The target is the ribosome hibernation promoting factor from a candidate division KSB1 bacterium: MRISFTARHFKPSDRLKEYATSEVARLKKYYDDFLDVEIILDYVRQSQLAELVVKVYGQSLAVEEQSEDMYKSINLAVGKLERKLLKYKEKMRQFEKERIVENIETESEIE

The starting binder is a nanobody, numbered sequentially along its chain: EVQLVESGGGLVQAGGSLRLSCVASGITVEDNVLAWYRQPPGNERDWVATIFLENINYADSVKGRFTVSRDNAKNTLYLQMNSLEPEDTATYYCWDPSRDIWGQGTLVTVSS

The predicted pose of the binder on its target:
Amino acid sequence: MRISFTARHFKPSDRLKEYATSEVARLKKYYDDFLDVEIILDYVRQSQLAELVVKVYGQSLAVEEQSEDMYKSINLAVGKLERKLLKYKEKMRQFEKERIVENIETESEIE
Amino acid sequence: EVQLVESGGGLVQAGGSLRLSCVASGITVEDNVLAWYRQPPGNERDWVATIFLENINYADSVKGRFTVSRDNAKNTLYLQMNSLEPEDTATYYCWDPSRDIWGQGTLVTVSS
Repeated sequence: MRISFTARHFKPSDRLKEYATSEVARLKKYYDDFLDVEIILDYVRQSQLAELVVKVYGQSLAVEEQSEDMYKSINLAVGKLERKLLKYKEKMRQFEKERIVENIETESEIE
Repeated sequence: EVQLVESGGGLVQAGGSLRLSCVASGITVEDNVLAWYRQPPGNERDWVATIFLENINYADSVKGRFTVSRDNAKNTLYLQMNSLEPEDTATYYCWDPSRDIWGQGTLVTVSS
């Protein structure tokens, strides 16, 4: 899992950056190591917005949440992303069953 | 002013159970991010679990043995610890990350 962090319209504290990256990193235990996650935090008027963009197998999944508290927004966004990735993982397991039958020789030739 | 007060620690045999409490004041446990951390003797503080609304996450080392719950009427966060092992020996803290407020901690000792 690769994690990148962007803050817009404010300077994030080290504690906030570490919190956000640690919470997102905890999704690693549920998913493959090929996840790339971008964390985007933003202040827009009275809202504190957390957006998470995930690239998995060349596709993108995105979630966002906002609230009065960036830590709340981060936790809401991580929970939402977890649910989407579980649904995506189940969909990909169905595709993988079909592709494994078709591509076994190809995968064994990759060095 | 926000305060978090842990209790329920003690000495327990391996395989035993304990329930820890974290009583909050100045915030509600229902509407805030809260976490359990533990500090084993002579070691760094380790993450145990985090809860906000319906989102509960556990460290791998405690998953399936520990359960976090809330009693909103008592404004209390709980950590139910089952199948305790000697490596669970630590001072347990609850934490409000938004305000960087820690409780004083409660000591759990698990004997073999």

All structures and binding effects here come from computed models of the complex, not from measurements.

What does Pro97 to Trp do to binding? It sharply weakens predicted binding. In the binder's CDR3 loop, Pro97 rests against the target's Tyr19 and Tyr71, and its backbone forms a hydrogen bond with the target's Arg15. With tryptophan there, the nanobody has no reliable placement. The large indole probably overfills a space that suits proline's compact ring.

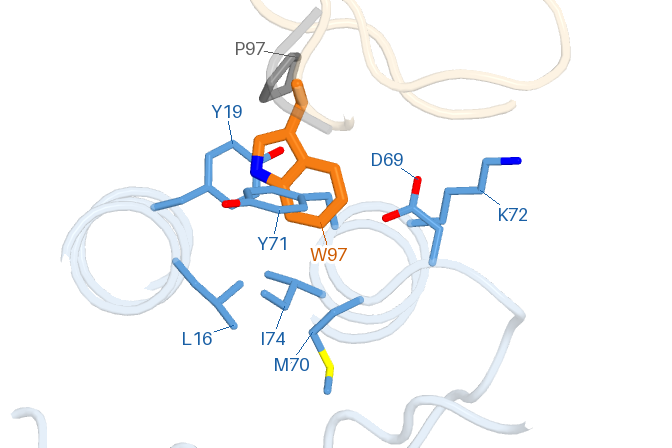
Pro97 to Trp near target Tyr19 and Tyr71, with the mutant overlaid on the parent's pose, the old side chain in gray, the new one in orange and target residues in blue. Dashes in these pictures mark polar contacts in a single prediction; the text follows the consensus of the predictions, so the two can differ.

Would you keep the Pro97 to Leu mutant or drop it? Drop it; predicted binding suffers badly. Leucine is hydrophobic and smaller than tryptophan, yet the modelled complex is again uncertain. A greasy side chain is evidently not enough beside the two target tyrosines. Proline also restrains the backbone, which may hold CDR3 in the shape that meets Arg15.

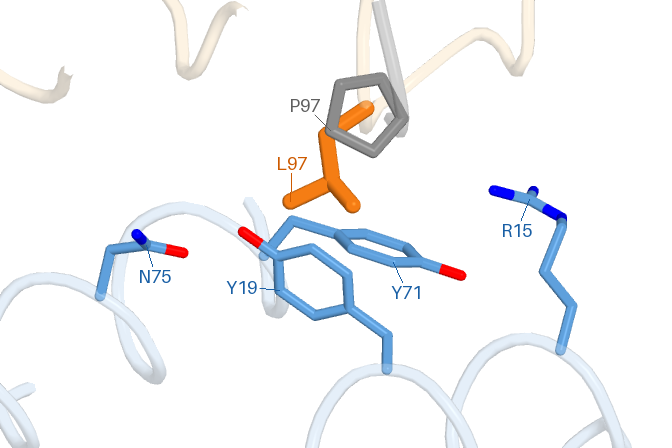
Pro97 to Leu, overlaid on the parent's pose, with target Arg15, Tyr19 and Tyr71.

What happens to binding in the Leu53 to Arg mutant? It likely goes up, and this mutant becomes the parent sequence. The position lies in CDR2, where leucine and arginine alike only graze the target's Leu76.

The differences appear elsewhere. The binder's Asp31 gains a salt bridge with the target's Lys72, while its Asn55 loses a hydrogen bond to the target's Arg83 and its Lys63 comes near the like-charged target Lys29. The new bridge may outweigh those costs, but the contacts at position 53 don't explain the gain.

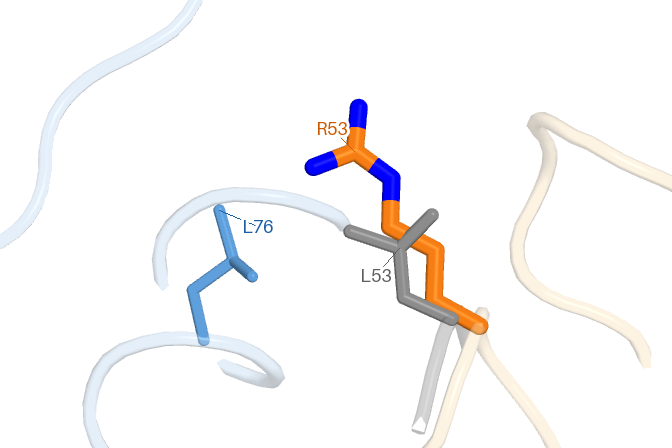
Leu53 to Arg beside target Leu76.

How would you rate Asp31 to Glu as a change to binding? Harmful, most likely. Asp31, in the binder's CDR1, holds the target's Lys72 through both a backbone hydrogen bond and the salt bridge, though it also sits near the target's acidic Glu68. Glutamate keeps the hydrogen bond and escapes the like-charge contact, but loses the bridge. Its extra carbon probably puts the same charge in a less useful place.

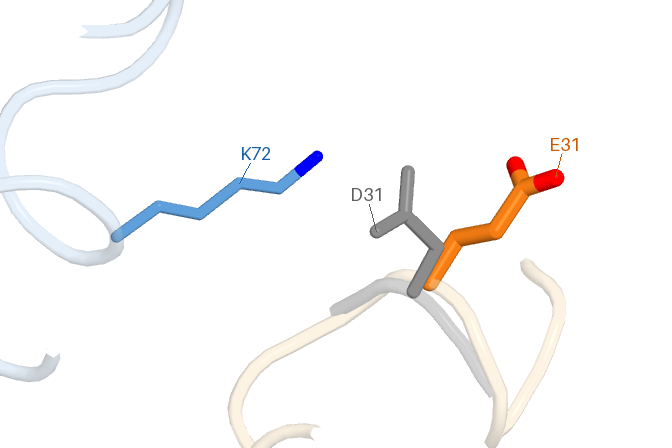
Asp31 to Glu beside target Lys72.

Is Val33 to Gly expected to increase the binder's affinity for the target? No; a large decrease is expected. Val33 in CDR1 lies against the target's Lys72, whose long hydrocarbon stem can serve as a nonpolar surface. Glycine has no side chain to offer, and the predicted complex becomes unreliable. Lost packing and a looser loop could both contribute.

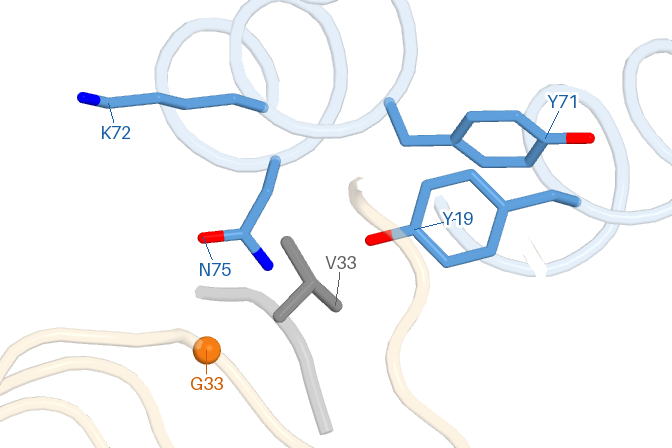
Val33 to Gly with target Tyr19, Tyr71, Lys72 and Asn75.

What does Phe52 to Ser do to binding? It greatly weakens it in the prediction. The ring of the binder's Phe52, in CDR2, spans Lys72, Asn75 and Leu76 on a target helix. The serine mutant finds no convincing fit, probably because a small hydroxyl side chain cannot cover that broad patch.

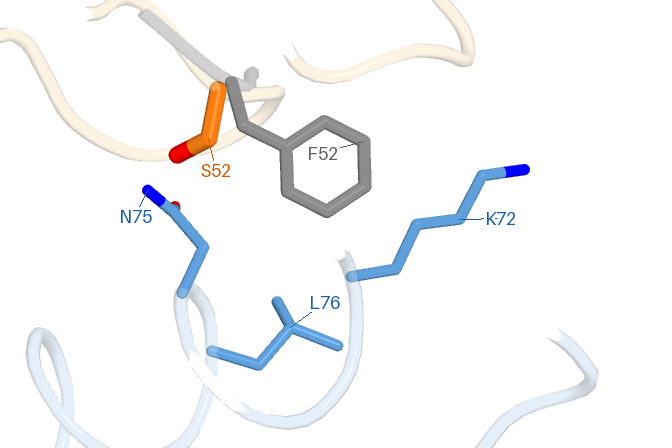
Phe52 to Ser, overlaid on the parent's pose, with target Lys72, Asn75 and Leu76.

Would you keep the Asp31 to Pro mutant or drop it? Drop it; modelled binding falls steeply. Proline removes the charge that pairs with the target's Lys72 and constrains the backbone just where it forms a hydrogen bond to that lysine. Either could matter, but the mutant's position is too uncertain to tell.

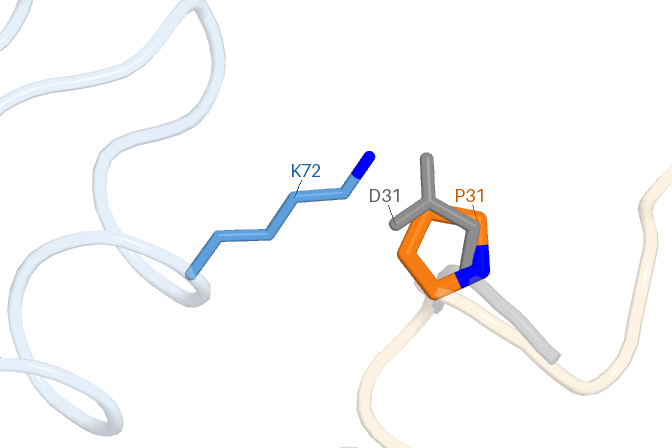
Asp31 to Pro, overlaid on the parent's pose, with target Lys72.

What happens to binding in the Asp31 to Ser mutant? It likely goes down, and by a lot. Serine is short and polar, like aspartate, but cannot form a salt bridge with the target's Lys72. No dependable binding arrangement emerges, which suggests that small size and polarity alone fall short here.

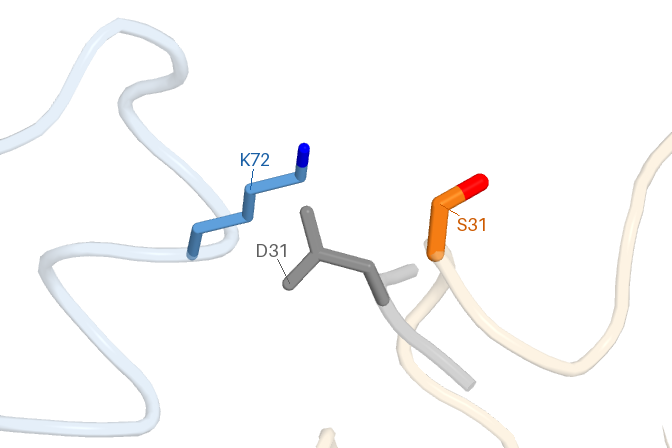
Asp31 to Ser beside target Lys72.

How would you rate Asp100 to Leu? Very harmful to binding, most likely. In the parent sequence, Asp100 of CDR3 leans against the target's Arg15 and forms a salt bridge with it. Leucine has a similar branched outline but no charge, and its modelled placement is unreliable. A nonpolar group may be a poor neighbor for the arginine, or CDR3 may need aspartate to keep its shape.

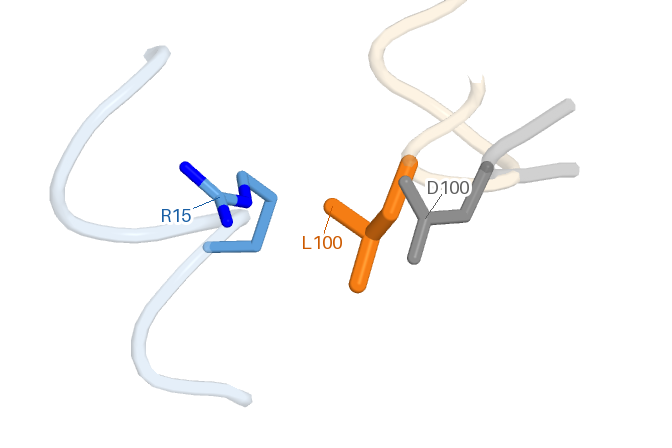
Asp100 to Leu beside target Arg15.

Is Phe52 to Asn expected to raise affinity? No; a steep decline is expected. Asparagine is larger than serine, and its amide could in principle form a hydrogen bond with the target's Asn75. Even so, the prediction settles on no clear complex. The patch formed by the target's Lys72, Asn75 and Leu76 seems to prefer a broad nonpolar face.

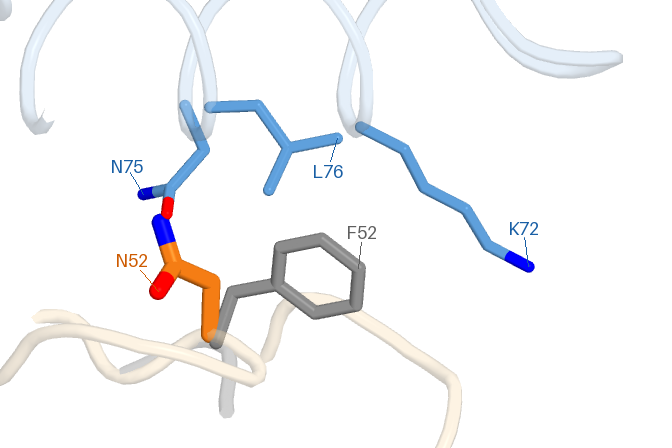
Phe52 to Asn, overlaid on the parent's pose, with target Lys72, Asn75 and Leu76.

What does Asp31 to Gln do to binding? It weakens predicted binding. Like glutamate, glutamine keeps the backbone hydrogen bond to the target's Lys72 while giving up the salt bridge and the like-charge contact with Glu68.

Elsewhere, the binder's Tyr37 gains a hydrogen bond to the target's Arg26. At the target's Arg15, the binder's Ser98 gains a backbone hydrogen bond and its Asp100 loses the salt bridge. The new bonds apparently do not make up for the lost charge pairs.

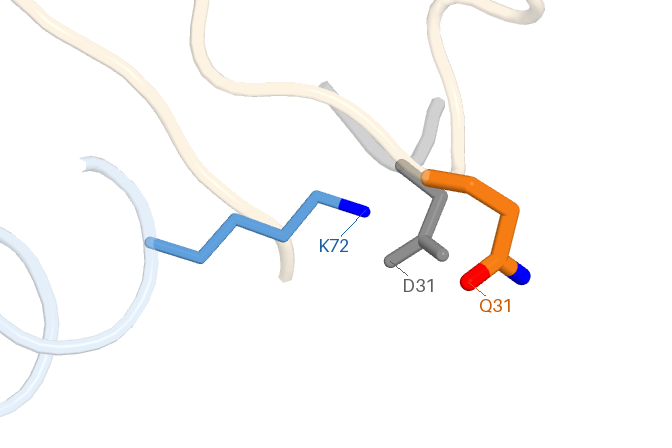
Asp31 to Gln beside target Lys72.

Would you keep the Val33 to Met mutant or drop it? Drop it; binding is predicted to suffer heavily. Methionine stays hydrophobic, but replaces valine's compact contact with the target's Lys72 with a long, flexible chain, and the complex can no longer be modelled with confidence. Taken with the glycine mutant, this suggests a space that suits something close to valine in size and shape.

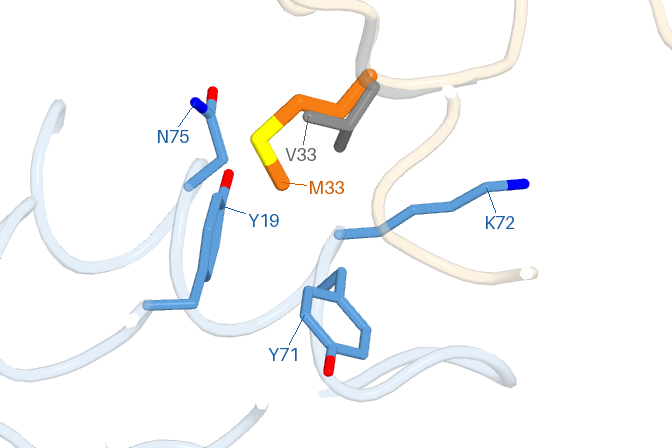
Val33 to Met, overlaid on the parent's pose, with target Tyr19, Tyr71, Lys72 and Asn75.

What happens to binding in the Pro97 to Gly mutant? It likely drops a long way. Glycine removes the ring that meets the target's Tyr19 and Tyr71 and frees the backbone that bonds to Arg15, leaving the nanobody's placement in doubt. Since both larger and smaller residues fare poorly, proline's particular shape and stiffness probably matter more than volume alone.

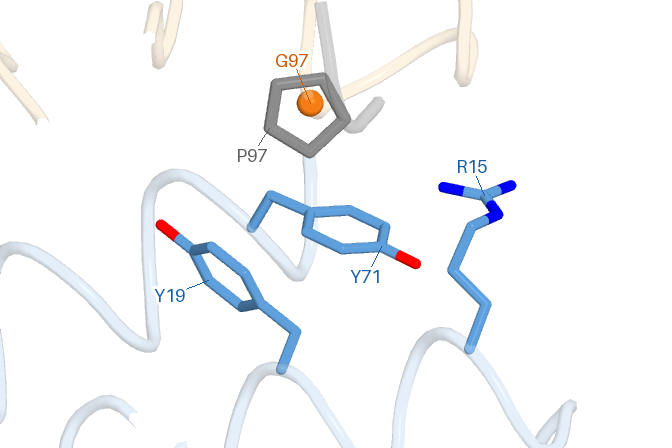
Pro97 to Gly, overlaid on the parent's pose, with target Arg15, Tyr19 and Tyr71.

How would you rate Asp31 to Ile? Severely harmful to binding, most likely. Isoleucine brings a branched, nonpolar side chain to a spot between the target's charged Lys72 and Glu68, and no trustworthy complex results. Among the replacements tried here, only the long, polar glutamate and glutamine keep a defined fit, and neither reproduces aspartate's salt bridge.

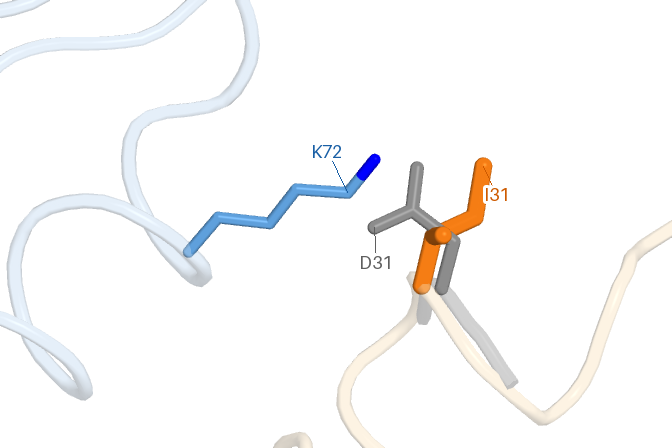
Asp31 to Ile, overlaid on the parent's pose, with target Lys72.

Is Asn57 to Arg expected to increase affinity? Yes, a large increase is expected, and this mutant becomes the parent sequence, carrying Arg53 with it. Asn57 in CDR2 only brushes the target's Glu23 and Arg26. Arginine reaches far enough to form a salt bridge with Glu23 and lie against Val78 and Glu82, linking two helical stretches of the target. Its charge and long stem probably suit this mix of acidic and nonpolar surface well enough to offset being near the target's positive Arg26.

Other contacts shift too. The binder's Tyr37 gains a hydrogen bond to the target's Arg26, and its Asn55 regains the one to Arg83. At the target's Arg15, the binder's Ser98 adds a backbone hydrogen bond while its Asp100 loses the salt bridge. The Tyr37, Ser98 and Asp100 changes also appeared in the weaker Gln31 mutant, so the arginine's own contacts are the likelier source of the gain.

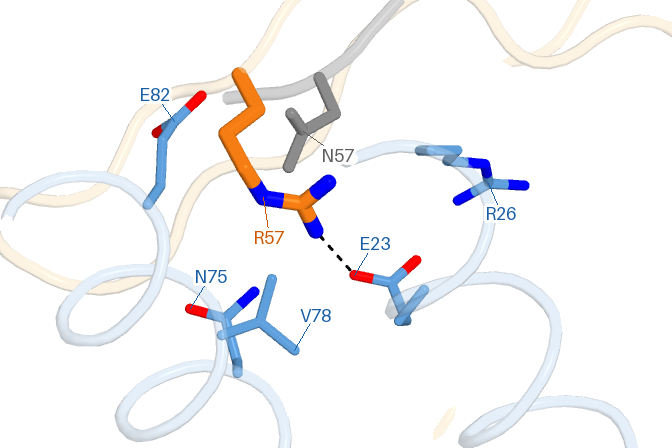
Asn57 to Arg with target Glu23, Arg26, Asn75, Val78 and Glu82.

What does Phe52 to Arg do to binding? It weakens predicted binding drastically. Arginine has the bulk that serine and asparagine lack, but it trades the ring lying on the target's Lys72, Asn75 and Leu76 for a flexible, positive chain beside a lysine. The complex is again poorly defined. All three replacements are polar and nonaromatic, which points to the hydrophobic ring as the useful feature.

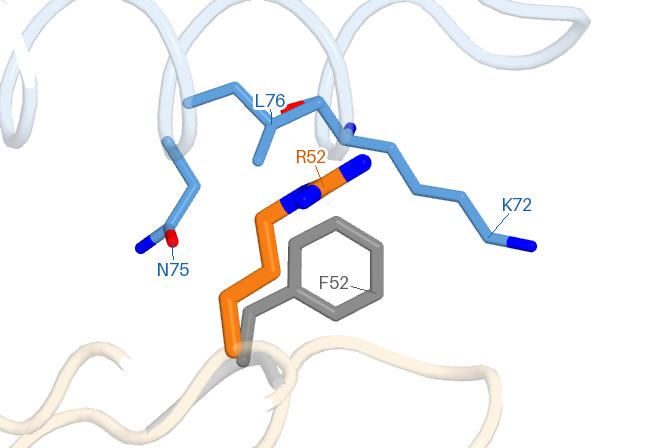
Phe52 to Arg, overlaid on the parent's pose, with target Lys72, Asn75 and Leu76.

Would you keep the Ser98 to Glu mutant or drop it? Drop it; predicted binding is far poorer. Ser98 in CDR3 forms a hydrogen bond with the target's Asp69, sits against its Tyr71 and bonds through the backbone to its Arg15. With glutamate, the nanobody docks differently, and the new side chain touches the target's Lys97 and Ile100, forming a salt bridge with the lysine. A longer, negative side chain probably fits badly beside Asp69, and a salt bridge somewhere else does not compensate.

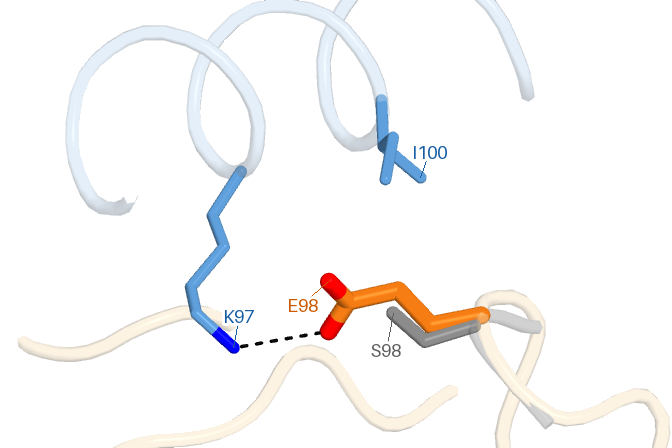
Ser98 to Glu with target Lys97 and Ile100, with the parent binder overlaid on the mutant's pose.

The best design overall combines Leu53 to Arg and Asn57 to Arg. It is predicted to bind far better than the starting nanobody, with a confidently modelled interface: EVQLVESGGGLVQAGGSLRLSCVASGITVEDNVLAWYRQPPGNERDWVATIFRENIRYADSVKGRFTVSRDNAKNTLYLQMNSLEPEDTATYYCWDPSRDIWGQGTLVTVSS

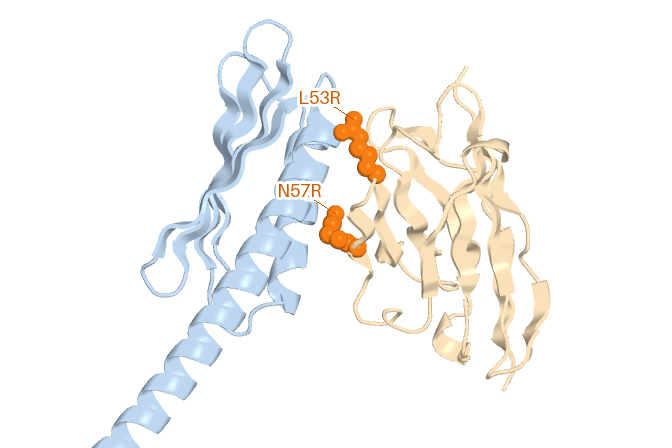
The whole final complex, with the target in pale blue, the binder in pale orange and the side chains that differ from the start as orange spheres.

So what does this target want from a binder? The predictions favor a close fit around its Lys72, Asn75 and Leu76, supplied by a hydrophobic ring at binder position 52, a compact valine at 33 and a short acidic aspartate at 31. Against the target's Arg15, Tyr19, Asp69 and Tyr71, they favor a rigid proline at 97 and a small hydrogen-bonding serine at 98. Aspartate is preferred over leucine at 100, although the best design does without its salt bridge.

The largest predicted gain comes from a long, positive side chain at binder position 57 that reaches the target's Glu23, Val78 and Glu82. Arginine at 53 is also favored, for less clear reasons. The binder's Tyr37, Trp47, Asn55, Tyr58, Asp60 and Trp95 add contacts with the target's Tyr19, Arg26, Lys29 and Arg83, but these positions were not varied.

The predictions argue against polar replacements for Phe52, shrinking or enlarging Val33 or Pro97, lengthening or neutralizing Asp31, and placing an acid next to the target's Asp69. They favor preserving the close contacts and adding new ones from positions that hardly reach the target.